# Side-chain substitutions in a minibinder against a DUF6291 domain-containing protein

The site on this DUF6291 domain-containing protein from Eubacteriales posed a mixed chemical problem: a strand edge offering backbone hydrogen bonds lay beside helices bearing both hydrophobic and polar side chains.

Target sequence: MRNEKKSFLIYFDNAPMINGLPPEQRGWLFSALLDYGSRVSRENLTSETALSLYPQLDSQAQMVFRFIASTIDRDTQRWLQRQRAGEERRRTREGERPSSSAACSAQALQEQAERERLRRVLELSKGIQ

Starting 63-residue minibinder: SSYYLEITFPGKDLSEESTLILAGFIVTALAKAKGKGLSEEDLKEIKKEAKKLGIDVKVRKDD

Computed backbone of the complex, before any changes:
């Protein structure tokens, strides 16, 4: 089994809808989000079917849960895509860059970083008109 | 650009009381962060309280 997703997100823009809830409902919402986020990457669970697991949420809190859960869903899918892409690139390119050339690669990366640094300085000089 | 809190899952179940307390800290921080982000003091307080519960909290920005 691949690494499990270890975190979830709450955007600052969600603050008004969360703050519209009574304090106890905010607590139940956070508990539900923790539980949902920890399950969604490894279970067949959707925000709609999950609501029956969290009976403490009132109707307003359920609406907030659905909105934030959709964000959790999108972030989880993005995370899964990165895991798959990273594994595929590693397998495809592993033979192309053997470990024995790591010293040469480090030098090339250092030179590339220096060029980027110089390019940045030049761009800042142009922006100061 | 959109700022968010990244919140890790705890390694074990939290009590309802602990979850309510942490939720109070996070909601308060989000209310303060309307369009500005969290102050260093606010972030330190949240991280301190979350760490007691095995939760790491970070401020991140969407590109």
């Amino acid at each position: 089994m691949r690494n499990e997703k270890k975190s979830f997100l709450i955007y600052f823009d969600n603050a008004p809808m969360i703050n519209g809830l009574p304090p106890e409902q905010r607590g139940w919402l956070f508990s539900a989000l923790l539980d949902y986020g920890s399950r969604v990457s490894r279970e067949n669970l959707t925000s709609e079917t999950a609501l029956s697991l969290y009976p403490q949420l009132d109707s307003q809190a359920q609406m907030v849960f659905r909105f934030i859960a959709s964000t959790i869903d999108r972030d989880t899918q993005r995370w899964l895509q990165r895991q798959r892409a990273g594994e595929e690139r590693r397998r495809t390119r592993e033979g192309e860059r053997p470990s024995s050339s790591a010293a040469c690669s480090a030098q090339a990366l250092q030179e590339q970083a220096e060029r980027e640094r110089l390019r940045r300085v030049l761009e800042l000089s142009k922006g100061i008109q | 650009s959109s700022y968010y809190l990244e919140i890790t899952f705890p390694g074990k179940d939290l009590s309802e009381e602990s979850t309510l307390i942490l939720a109070g800290f996070i909601v308060t921080a989000l209310a303060k962060a309307k369009g500005k982000g969290l102050s260093e003091e606010d972030l330190k307080e949240i991280k301190k309280e979350a760490k007691k519960l095995g939760i790491d909290v970070k401020v991140r920005k969407d590109d």

The binder's first strand paired with target residues Lys6 to Phe12, while its first helix lay across target Phe30. All structures and binding changes were computed predictions, not measurements. Each variant was made from and compared with the parent, the best design at that point.

## 1. p.Leu5Asn/p.Ala23Val

This pair was predicted to be severely damaging. In the parent, binder Leu5 on the strand touched target Phe12, and binder Ala23 on the helix met target Phe30. The variant could not be placed reliably; added polarity, crowding or both may have been responsible.

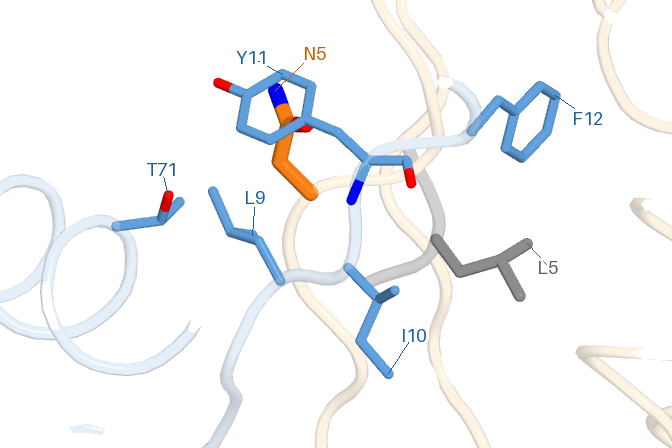
Binder p.Leu5Asn overlaid on the parent's pose near target Ile10 and Phe12, with the old side chain gray, the new orange and target residues blue. In every panel, a dashed line is a polar contact in that particular model; the text goes by what most predictions agree on, which may be fewer bonds.

## 2. p.Tyr4Phe/p.Ala33Leu

These substitutions were expected to hurt greatly. Binder Phe4 still met target Leu9 and Tyr11, but the enlarged loop residue 33 lost target Phe12. Binder Asp62 also lost its hydrogen bond to target Tyr11. Neither substitution could be blamed individually.

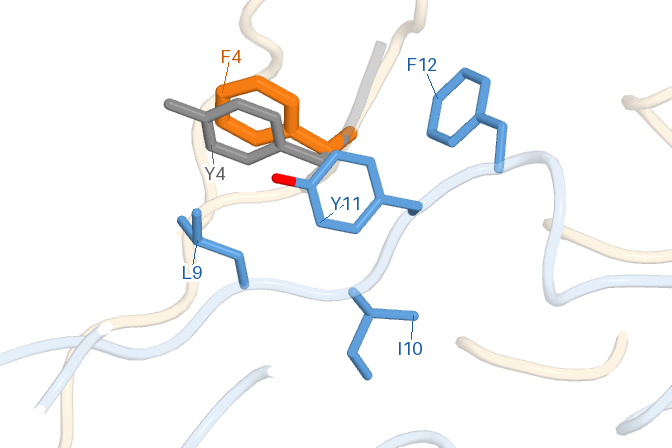
Binder p.Tyr4Phe beside target Leu9 and Tyr11.

## 3. p.Leu30Phe

The substitution was predicted to be advantageous and was carried forward. The new ring on the binder helix kept leucine's contacts with target Ile10, Phe12 and Ala15 and reached target Ile18 and Phe30, plausibly filling this hydrophobic patch more completely. Its backbone hydrogen-bonded to target Asn19. The pose also shifted, and binder Asp13 formed a salt bridge with target Arg42.

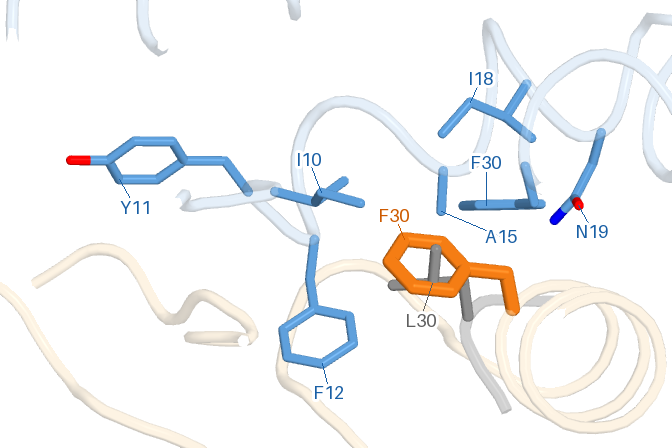
Binder p.Leu30Phe among target Ile10, Phe12, Ile18 and Phe30, with the old binder overlaid on the new pose.

## 4. p.Phe30Tyr/p.Asp62Leu

Predictions marked this combination as highly damaging, and no dependable binding mode emerged. Tyrosine may have pushed a hydroxyl into the hydrophobic patch, while leucine in the binder loop could not reproduce aspartate's side-chain hydrogen bonding near target Tyr11.

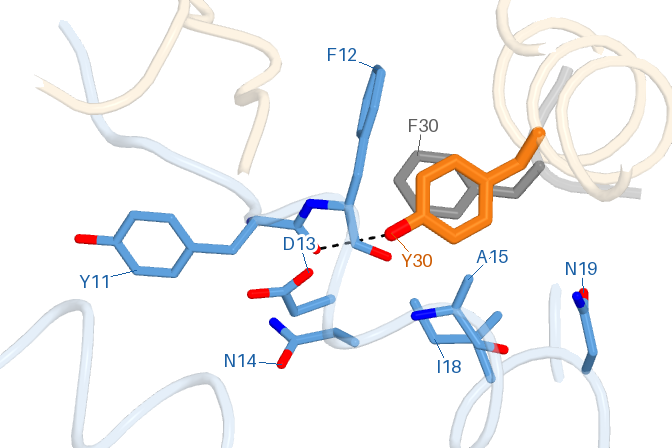
Binder p.Phe30Tyr near target Phe12, Ala15 and Ile18.

## 5. p.Tyr3Trp/p.Asp62Trp

The tryptophans were predicted to be tolerated, leaving the parent unchanged. Binder Trp3 preserved the backbone hydrogen bond and packing with target Phe12. Binder Trp62 only grazed target Tyr11, suggesting that the hydrogen bond made by aspartate was dispensable.

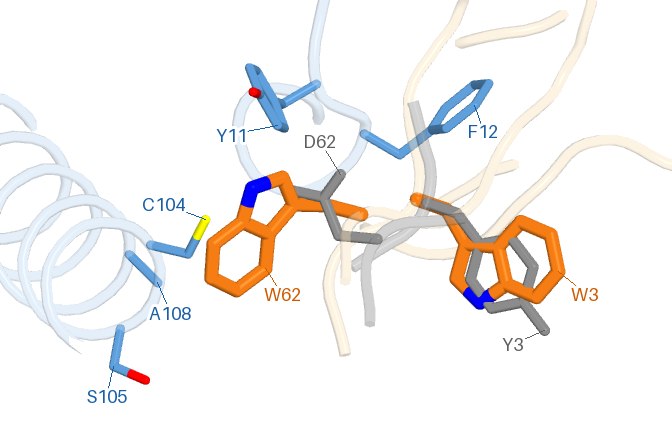
Binder p.Tyr3Trp/p.Asp62Trp near target Tyr11 and Phe12, with the old binder overlaid on the new pose.

## 6. p.Gly24Glu

Glutamate at this helix position was expected to hurt. Neither residue contacted the target consistently, so the effect was presumably indirect. Contacts rearranged elsewhere, including loss of the salt bridge between binder Asp13 and target Arg42.

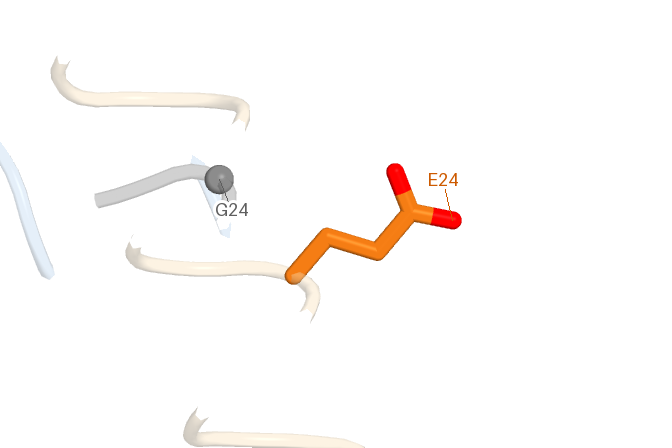
Binder p.Gly24Glu, with no target residue close enough to draw.

## 7. p.Glu16Leu

This helix substitution was predicted to be damaging. Leucine rested against target Trp28, whereas the parent's glutamate had no persistent partner. Strand contacts were redistributed, with binder Ile7 leaving target Leu34, but these changes did not clearly explain the decline.

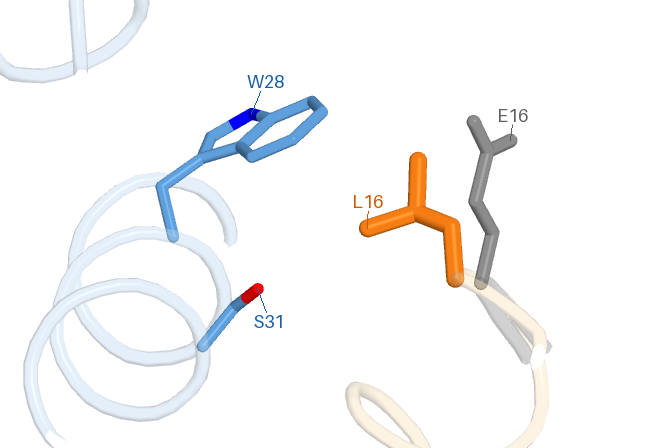
Binder p.Glu16Leu near target Trp28 and Ser31, with the old binder overlaid on the new pose.

## 8. p.Leu5Gln/p.Glu16Met

Together, these were expected to hurt severely, and the complex could not be modelled with confidence. As in variant 1, a polar amide replaced the leucine beside target Phe12. This suggested a need for hydrophobicity at binder position 5, although both variants carried a second substitution.

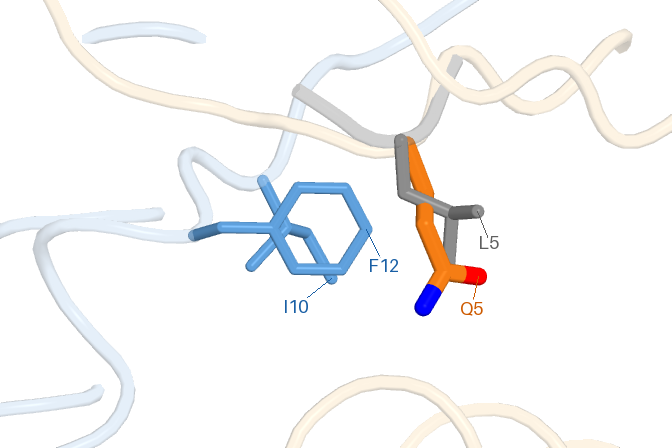
Binder p.Leu5Gln overlaid on the parent's pose beside target Ile10 and Phe12.

## 9. p.Glu16Gln/p.Ala31Ser

The pair was predicted to be tolerated but was not retained. Binder Gln16, like glutamate, made no lasting contact, and binder Ser31, like alanine, only brushed target Asn19 and Arg26. Both helix positions appeared peripheral enough to accept conservative changes.

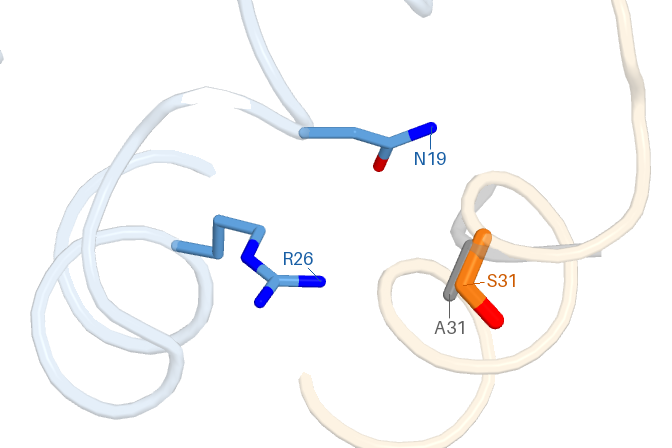
Binder p.Ala31Ser near target Asn19 and Arg26, with the old binder overlaid on the new pose.

## 10. p.Ile7Val/p.Gly11Ser

A strongly damaging effect was predicted. Binder Val7 kept its strand pairing with target Phe8, but the shorter side chain no longer reached target Leu34. Loop residue 11 lost a marginal contact with target Arg42, and hydrogen bonds to target Ser7 and Tyr11 disappeared elsewhere. Reduced packing or restricted loop geometry could have contributed.

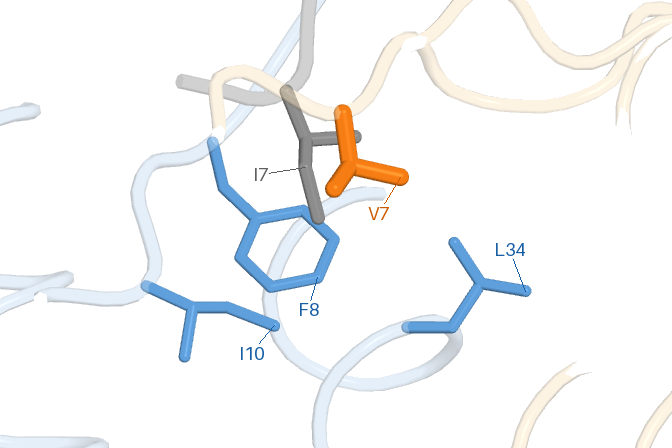
Binder p.Ile7Val with target Phe8, Ile10 and Leu34.

## 11. p.Thr19Ile/p.Val27Met

These helix substitutions were expected to help, and both entered the parent. Binder Ile19 added target Phe30 to threonine's contacts with target Ser31 and Leu34. Binder Met27 kept target Arg26 and exchanged target Phe30 for Ile18, while binder Ile7 regained target Ile10 and Phe30. Broader hydrophobic coverage may have outweighed the loss of the salt bridge to target Arg42.

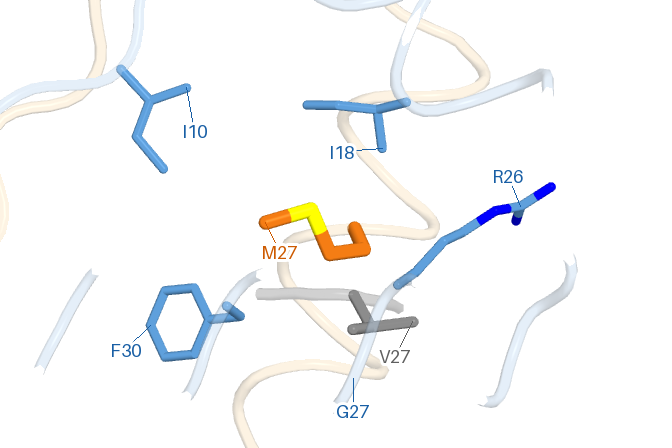
Binder p.Val27Met among target Ile10, Ile18, Arg26 and Phe30.

## 12. p.Ala23Gly/p.Phe30Leu

Predicted to be advantageous, this variant became the parent. Binder Gly23 only skimmed target Arg26, Gly27 and Phe30, and the restored binder Leu30 met target Ile10, Phe12 and Ile18. Binder Met27 now reached target Ile10 and Leu29, and binder Thr28 hydrogen-bonded to target Arg26. Smaller neighbours may have let methionine settle deeper. Because phenylalanine had been favored in variant 3, either the preference at position 30 depended on context or glycine supplied the gain.

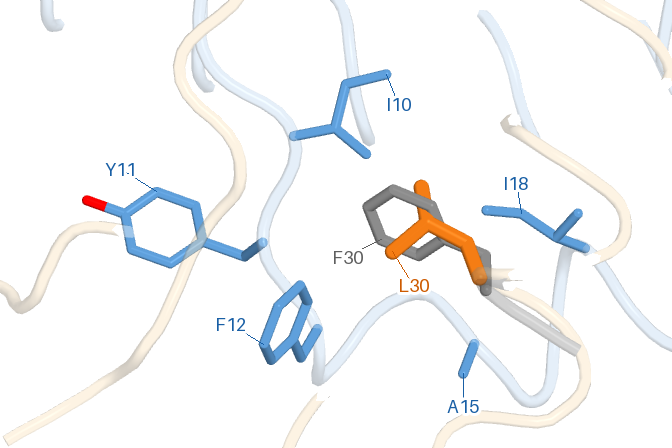
Binder p.Phe30Leu beside target Ile10, Phe12 and Ile18.

## 13. p.Ser2Gly

This change was predicted to be neutral, and the parent was kept. Removing the side chain reduced the N-terminal loop's contact with target Tyr11 to a light touch, implying that serine had contributed little.

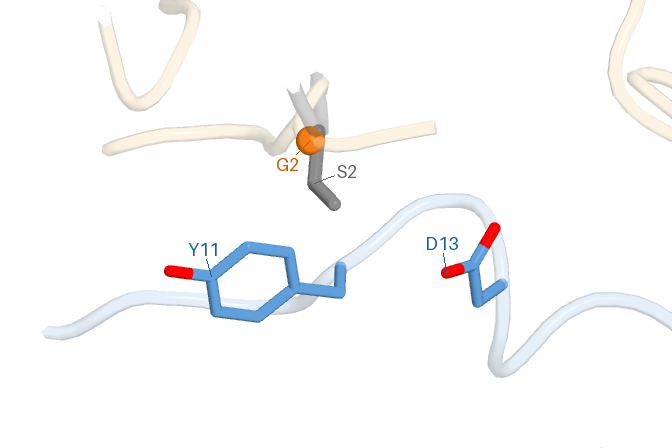
Binder p.Ser2Gly near target Tyr11 and Asp13.

## 14. p.Ile7Leu/p.Gly23Ile

The combination was expected to hurt badly, and its placement on the target was uncertain. Binder Ile7 had fitted against target Phe8, Ile10 and Phe30, with binder Gly23 close to the target helix. Altered branching on the strand or new bulk between the helices could have disrupted that fit.

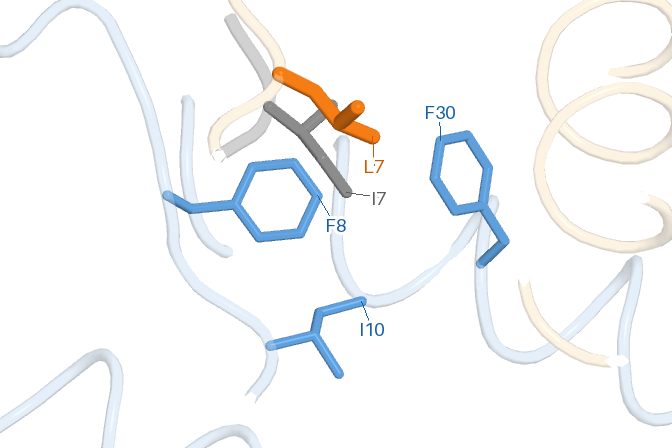
Binder p.Ile7Leu overlaid on the parent's pose near target Phe8, Ile10 and Phe30.

## 15. p.Tyr3Lys

Lysine was predicted to be tolerated, without displacing the parent. It maintained both the backbone hydrogen bond and packing with target Phe12. As with tryptophan in variant 5, strand pairing seemed to matter more here than side-chain identity.

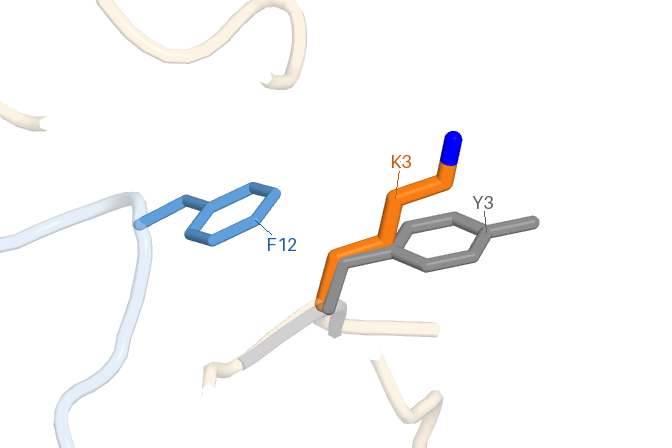
Binder p.Tyr3Lys beside target Phe12.

## 16. p.Leu20Ile

Little change in binding was expected, and leucine was retained. Both isomers lay against target Gly27 and Trp28, suggesting that this helix position was insensitive to branching.

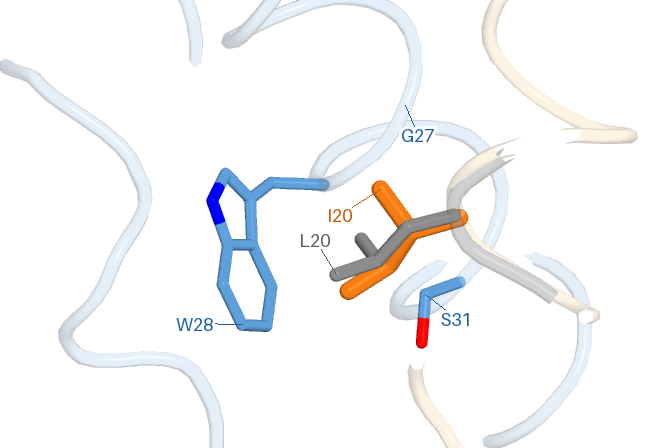
Binder p.Leu20Ile near target Gly27, Trp28 and Ser31.

## The resulting design and the target's preferences

The best design was variant 12, which carried p.Thr19Ile/p.Ala23Gly/p.Val27Met relative to the start. It was predicted to bind far better than the starting design, with a confidently modelled interface.

Final sequence: SSYYLEITFPGKDLSEESILILGGFIMTALAKAKGKGLSEEDLKEIKKEAKKLGIDVKVRKDD

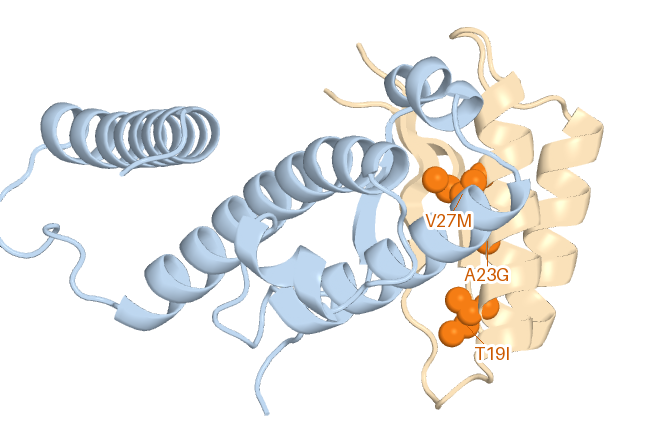
The whole final complex, with the target pale blue, the binder pale orange and side chains that differ from the start as orange spheres.

The predictions favored a binder that paired with the target strand through the backbones of residues 3, 5, 7 and 9 and covered the adjacent hydrophobic surface. Binder Leu5, Ile7 and Phe9 supplied much of that coverage, although Phe9 was never varied. On the binder helix, the favored combination was a hydrophobic Ile19, a minimal Gly23 and a long, flexible Met27 around target Phe30, with leucine or phenylalanine at position 30 facing target Ile10, Phe12 and Ile18.

Binder positions 2, 3, 20, 31 and 62 accepted some variation without predicted gain. Single substitutions argued against glutamate at 24 and leucine at 16. Less decisively, because the evidence came from pairs, the predictions disfavored polar residues at 5, replacement of Ile7, bulk at 23, tyrosine at 30, and phenylalanine at 4 combined with leucine at 33.